Substitutions in a minibinder against a Gossypium cystatin domain-containing protein

The target was a cystatin domain-containing protein from Gossypium.

Target sequence: MGKDALIEGWTSIKNIKDPHVTEITEFAVDEHNTQLKGSLKLEEVVKGETQVISGINYKLVLQAKDGTADNSYEAVVWEKAWLKFRKLTSFTLVKG

Starting binder sequence: SAREEVYRELLRARRRGGLTPETRARFEASMARLLGPDGSETYLEAAADTAQRVLEEGTDESLRRFAALFDEEEARFLVRALREVLQ

All structures and outcomes described here are a structural model's predictions, plausible but never checked by experiment.

1. Y43M gave a large predicted loss of binding relative to the starting design. Tyr43, in binder helix 3, had rested against target Ile56 and Trp82, and with methionine there the binder could not be placed reliably. Methionine is hydrophobic too, so the result suggested that this patch favored the broad, rigid ring over a flexible chain.

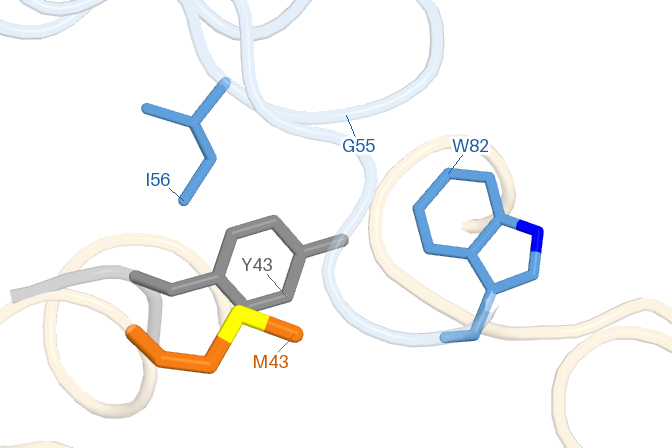
Y43M near target Gly55, Ile56 and Trp82, with the old side chain in gray, the new one in orange and target residues in blue. The close-ups each come from a single predicted structure, whose polar contacts are dashed; only those that persist from model to model count as bonds in the text.

2. E61W/L69Y/F70L was predicted to diminish binding. In binder helix 4, Glu61 had no lasting contact and Leu69 lay against target Ile53, while Phe70 in the next loop grazed target Val52 and Ile53. The candidate had no dependable binding mode. Reshaping the hydrophobic pair may have spoiled its fit, but the substitutions could not be judged separately.

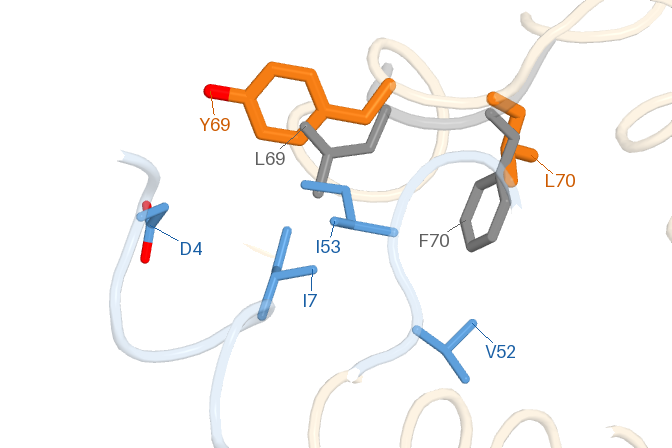
L69Y and F70L beside target Ile7, Val52 and Ile53.

3. With E73D/E74V/F77D, predicted binding fell sharply. All three original residues, in binder helix 5, had touched target Trp82, and Glu74 also met target Ser54 and hydrogen-bonded to the Gly55 backbone. No convincing complex emerged. A valine side chain cannot make that bond, and short, charged aspartates would probably cover a tryptophan poorly.

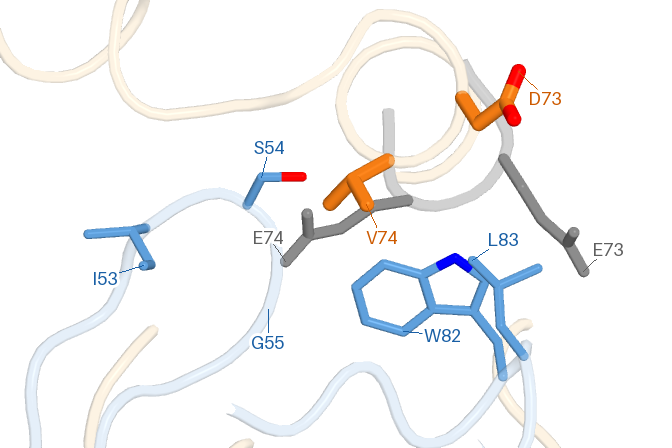
E74V and E73D near target Ser54, Gly55 and Trp82.

4. E45R/T59I/E74D produced a large predicted loss. Binder Glu45, in helix 3, had lain against target Lys14, and loop residue Thr59 only brushed target Lys3. The new arrangement was uncertain. Arginine could have repelled Lys14, and aspartate, a carbon shorter than Glu74, might have fallen short of the target's Gly55 backbone.

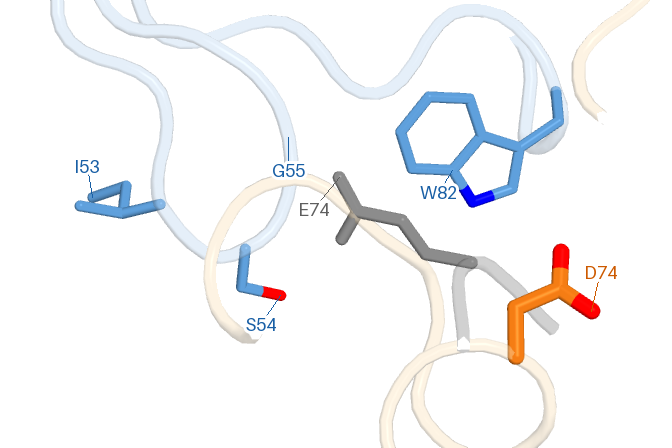
E74D overlaid on the baseline's pose, near target Ser54, Gly55 and Trp82.

5. T50I/R53E/E74N came out as a predicted loss. In binder helix 3, Thr50 had lightly touched target Val52, and Arg53 had leaned on target Leu6. The candidate reversed the charge at 53 and shortened the hydrogen-bonding side chain at 74. Either could have mattered, but without a trustworthy complex the cause stayed open.

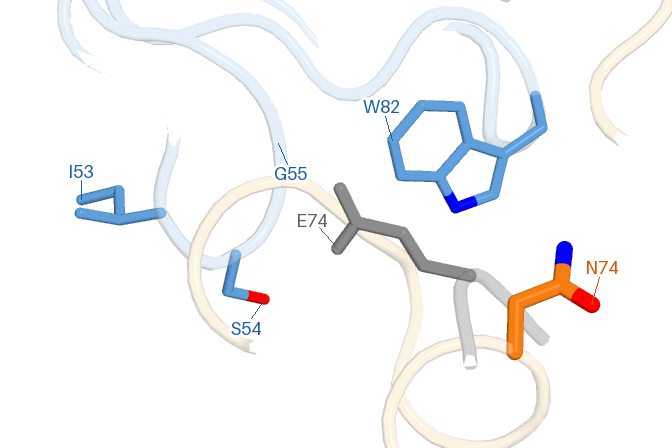
E74N superimposed on the baseline's pose, with target Ser54, Gly55 and Trp82.

6. For T42V/Y43E/T59S, the predicted loss was large. Binder Thr42, in helix 3, had hydrogen-bonded to target Asp18 and contacted Ile13 and Val21. The candidate found no clear seat on the target. Putting a carboxylate in place of the Tyr43 ring, beside target Ile56 and Trp82, was a plausible cause given candidate 1, though it was not isolated here.

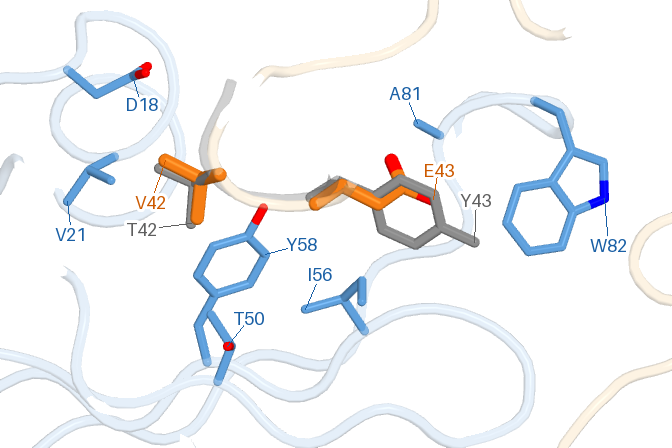
T42V and Y43E among target Asp18, Val21, Ile56 and Trp82.

7. A47V was predicted to boost binding. This position in binder helix 3 made only glancing contact with target Val52 both before and after, while binder loop residue Asp38 picked up a contact with target Trp82. A slightly larger hydrophobic group may have filled space near Val52, although the local contacts did not show it. This candidate became the baseline.

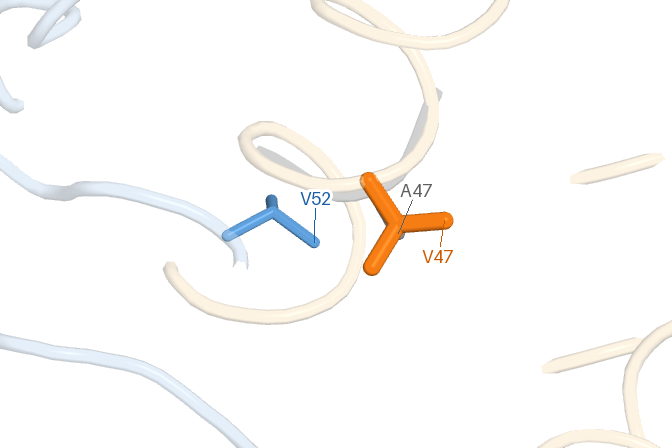
A47V next to target Val52.

8. S40H/V54Y/E73L led to a steep predicted loss against the new baseline. Binder loop residue Ser40 had sat against target His20, Val54 in helix 3 against target Leu6, and Glu73 against target Trp82. The candidate could not be positioned with confidence. Rings at 40 and 54 may have crowded sites that had held small side chains.

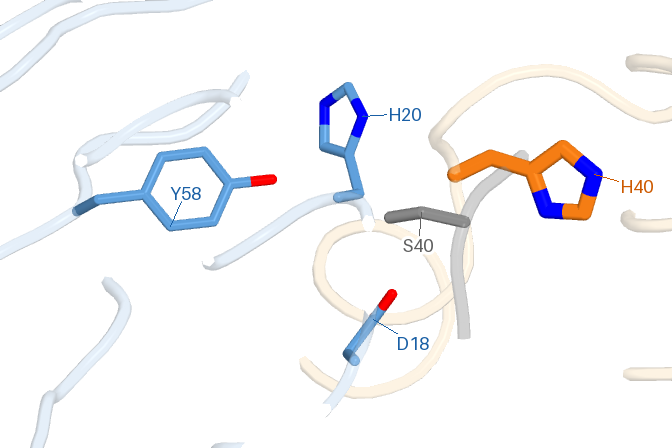
S40H laid onto the baseline's pose, near target Asp18, His20 and Tyr58.

9. T42K/T50W/E73V was predicted to diminish binding greatly, and no reliable complex formed. Lysine at binder position 42 would have brought a long, charged chain toward hydrophobic target Ile13 and Val21. Binder Thr50 had skimmed target Leu6, Ile7 and Val52, where tryptophan may have been too bulky. Valine at 73 could also have disturbed the contact with target Trp82.

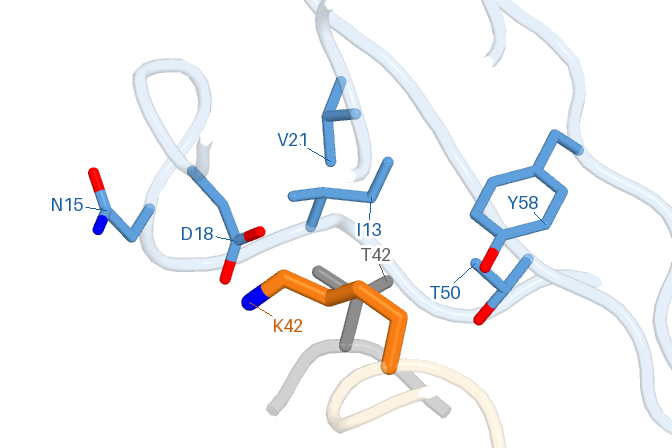
T42K near target Ile13, Asp18 and Val21.

10. A29R resulted in a predicted loss. Neither alanine nor arginine at this position in binder helix 2 made persistent contact with the target, so the contacts did not explain the result.

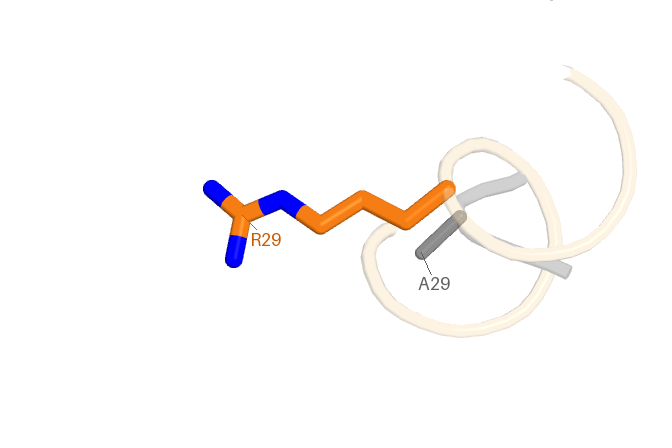
A29R, with no target residue close enough to be drawn.

11. Y43V caused a large predicted loss and left the binding mode unresolved. Valine is hydrophobic, but it is short and branches close to the backbone. It probably could not span target Ile56 and Trp82 as the binder's tyrosine had.

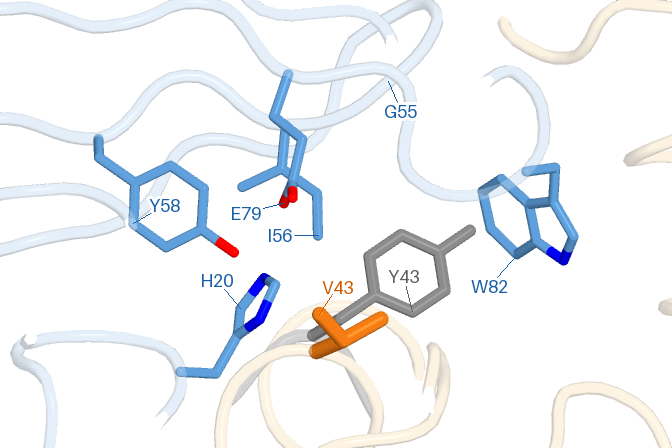
Y43V with target Ile56, Tyr58 and Trp82.

12. R65K left predicted binding essentially unchanged. In binder helix 4, lysine lay against target Ile7 just as arginine had, suggesting that either long, positively charged side chain could supply the contact. The baseline kept Arg65.

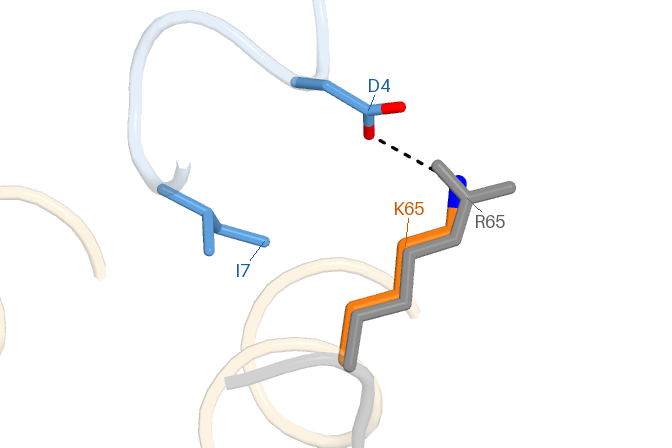
R65K beside target Asp4 and Ile7.

13. D38N/T42V/L44I brought a predicted gain. Binder Asn38 still touched target Ala81 and Trp82 but lacked the aspartate's salt bridge to Lys84. Binder Val42 met target Tyr58, giving up threonine's hydrogen bonding to Asp18 and its contacts with Ile13 and Val21. Position 44, in helix 3, had no steady partner either way, and binder Glu41 lost a hydrogen bond to target Asn15. Those polar contacts were apparently dispensable, perhaps because they barely repaid the cost of shedding water. No single substitution could be credited, and all three joined A47V in the baseline.

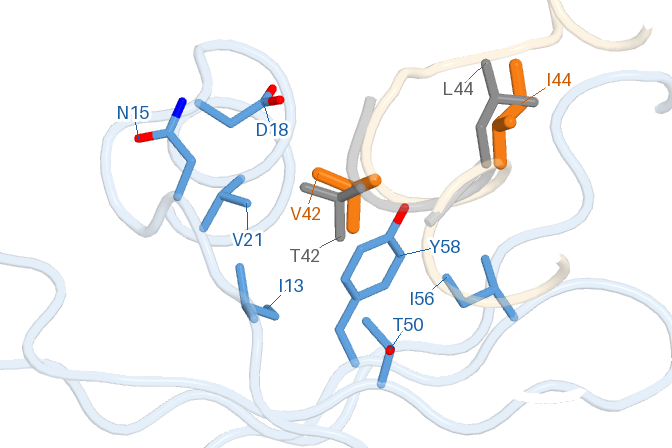
T42V and L44I near target Asp18, Val21 and Tyr58.

14. Y43N was predicted to diminish binding severely. The model could not settle on a placement for this candidate. A small, polar amide presumably offered target Ile56 and Trp82 little of the nonpolar surface that the binder's ring had provided.

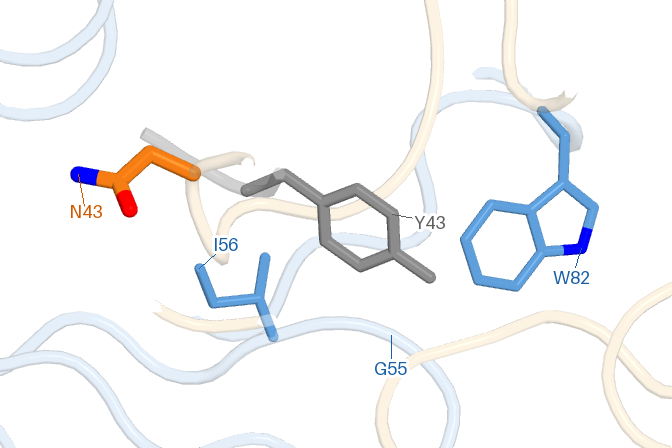
Y43N overlaid on the baseline's pose, beside target Gly55, Ile56 and Trp82.

15. D49Y/V54W/S62F showed a large predicted loss, with no well-defined complex. Binder Asp49, in helix 3, had touched target Thr11 and formed a salt bridge with Lys14. Binder Val54 had contacted target Leu6, and Ser62 in helix 4 had grazed Leu6 and Ile7. Removing the charge pair and crowding that target loop with aromatic rings were both reasonable explanations.

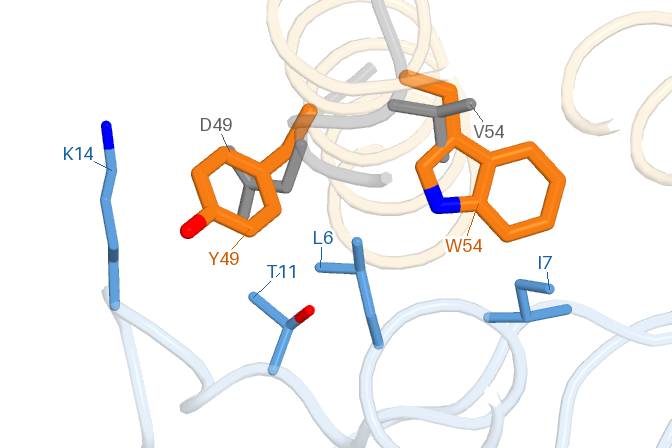
D49Y and V54W with target Leu6, Ile7, Thr11 and Lys14.

16. Y43M, tried on the current baseline, again gave a large predicted loss. Binder Tyr43 had still been resting on target Ile56 and Trp82, and methionine again left the complex uncertain. The substitutions adopted nearby had evidently not made the ring replaceable.

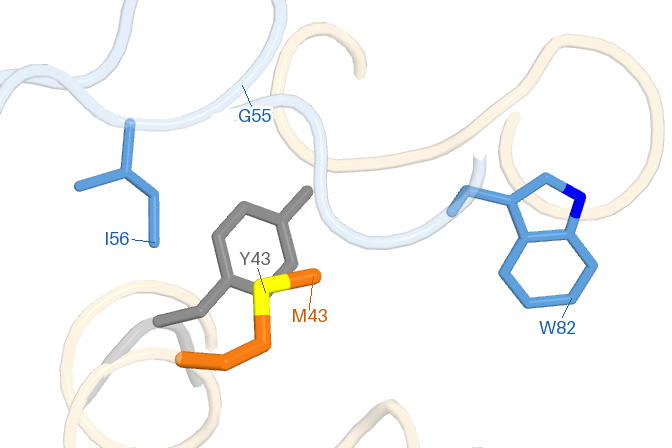
Y43M close to target Gly55, Ile56 and Trp82.

17. R53L diminished predicted binding. Binder Arg53 had lain along target Leu6 and hydrogen-bonded to its backbone and to Thr11, whereas leucine made no stable contact. Binder Val54 and Glu57 also lost touch with Leu6, and binder Asp71 lost a hydrogen bond to target Trp82, although Asn38 gained one to target Lys84. Arginine's reach and hydrogen-bond donors seemed to help hold the Leu6 loop against helix 3.

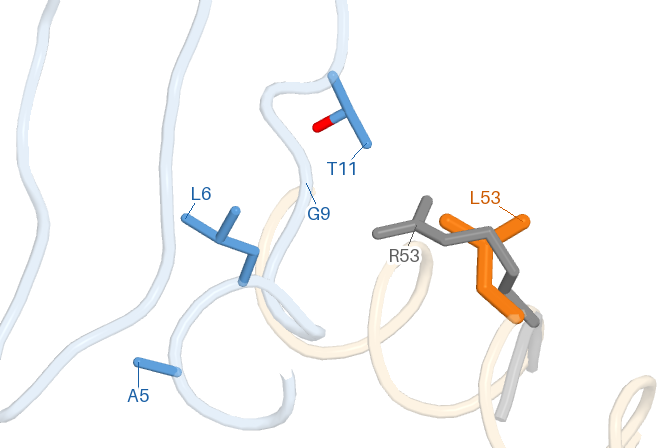
R53L near target Leu6, Gly9 and Thr11.

18. V54A delivered a large predicted gain. Valine had pressed on target Leu6, while alanine only brushed Ile7. Elsewhere, binder Arg53 gained a hydrogen bond to the target's Ile7 backbone, and binder loop residue Asp71 traded its hydrogen bond to target Trp82 for packing and hydrogen bonding with target Ser54. Binder Glu57 and Leu69 lost their contacts with target Leu6 and Ile7, respectively. The smaller side chain may have let the target's loops settle into a better fit. V54A was carried forward.

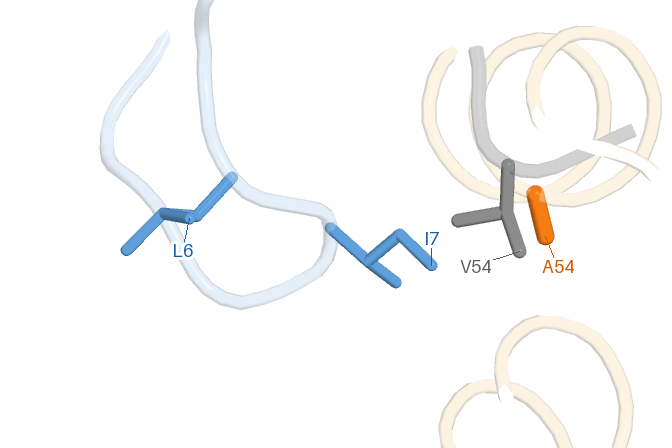
V54A beside target Leu6 and Ile7.

19. E45K ended in a large predicted loss. Binder Glu45 had packed against target Lys14 and formed a salt bridge with it, and the lysine variant could not be reliably placed. The charge reversal most likely turned that attraction into repulsion, so Glu45 stayed.

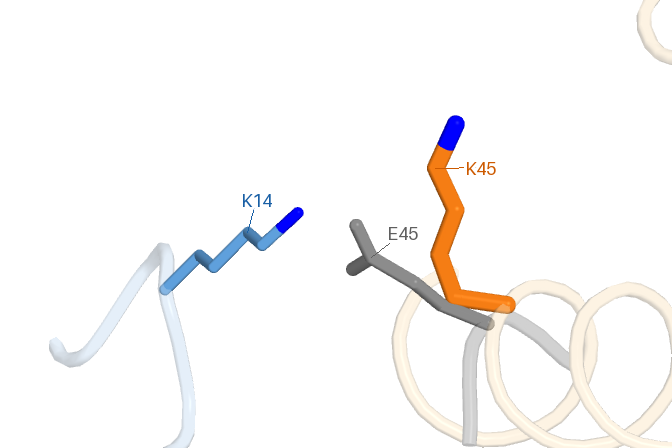
E45K next to target Lys14.

The best design overall was candidate 18, carrying D38N/T42V/L44I/A47V/V54A. It had a confidently modelled interface and a large predicted gain over the start.

Final binder sequence: SAREEVYRELLRARRRGGLTPETRARFEASMARLLGPNGSEVYIEAVADTAQRALEEGTDESLRRFAALFDEEEARFLVRALREVLQ

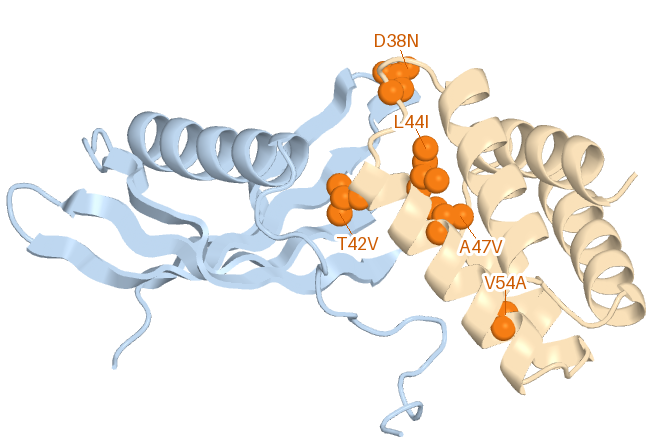
The whole final complex, with the target in pale blue, the binder in pale orange and side chains that differ from the start as orange spheres.

The predictions favored a binder that kept Tyr43 against target Ile56 and Trp82. Methionine, valine and asparagine each failed there, though no other aromatic residue was tried. Binder Asn38, Glu73 and Glu74 also surrounded Trp82, with Glu74 reaching the target's Gly55 backbone. Every candidate that changed 73 or 74 lost predicted binding, but always alongside other substitutions. Nearby in the final model, hydrophobic binder Val47, Leu69 and Phe70 covered target Val52 and Ile53, while binder Asp71 engaged target Ser54 and Lys80.

Target Lys14 was best served by acidic partners, binder Glu45 and Asp49, with the clearer evidence at 45. Along the target's Leu6 and Ile7 loop, the predictions favored arginine at binder position 53 for backbone hydrogen bonding and a small alanine at 54, while arginine and lysine did about equally well at 65. Valine suited position 42, at least together with Asn38 and Ile44. The changes to avoid, by these predictions, were removing the ring at 43, placing a positive charge at 45 and replacing Arg53 with leucine. Bulky rings at 40, 50, 54 and 62 also looked unfavorable, although they were tried only in combinations.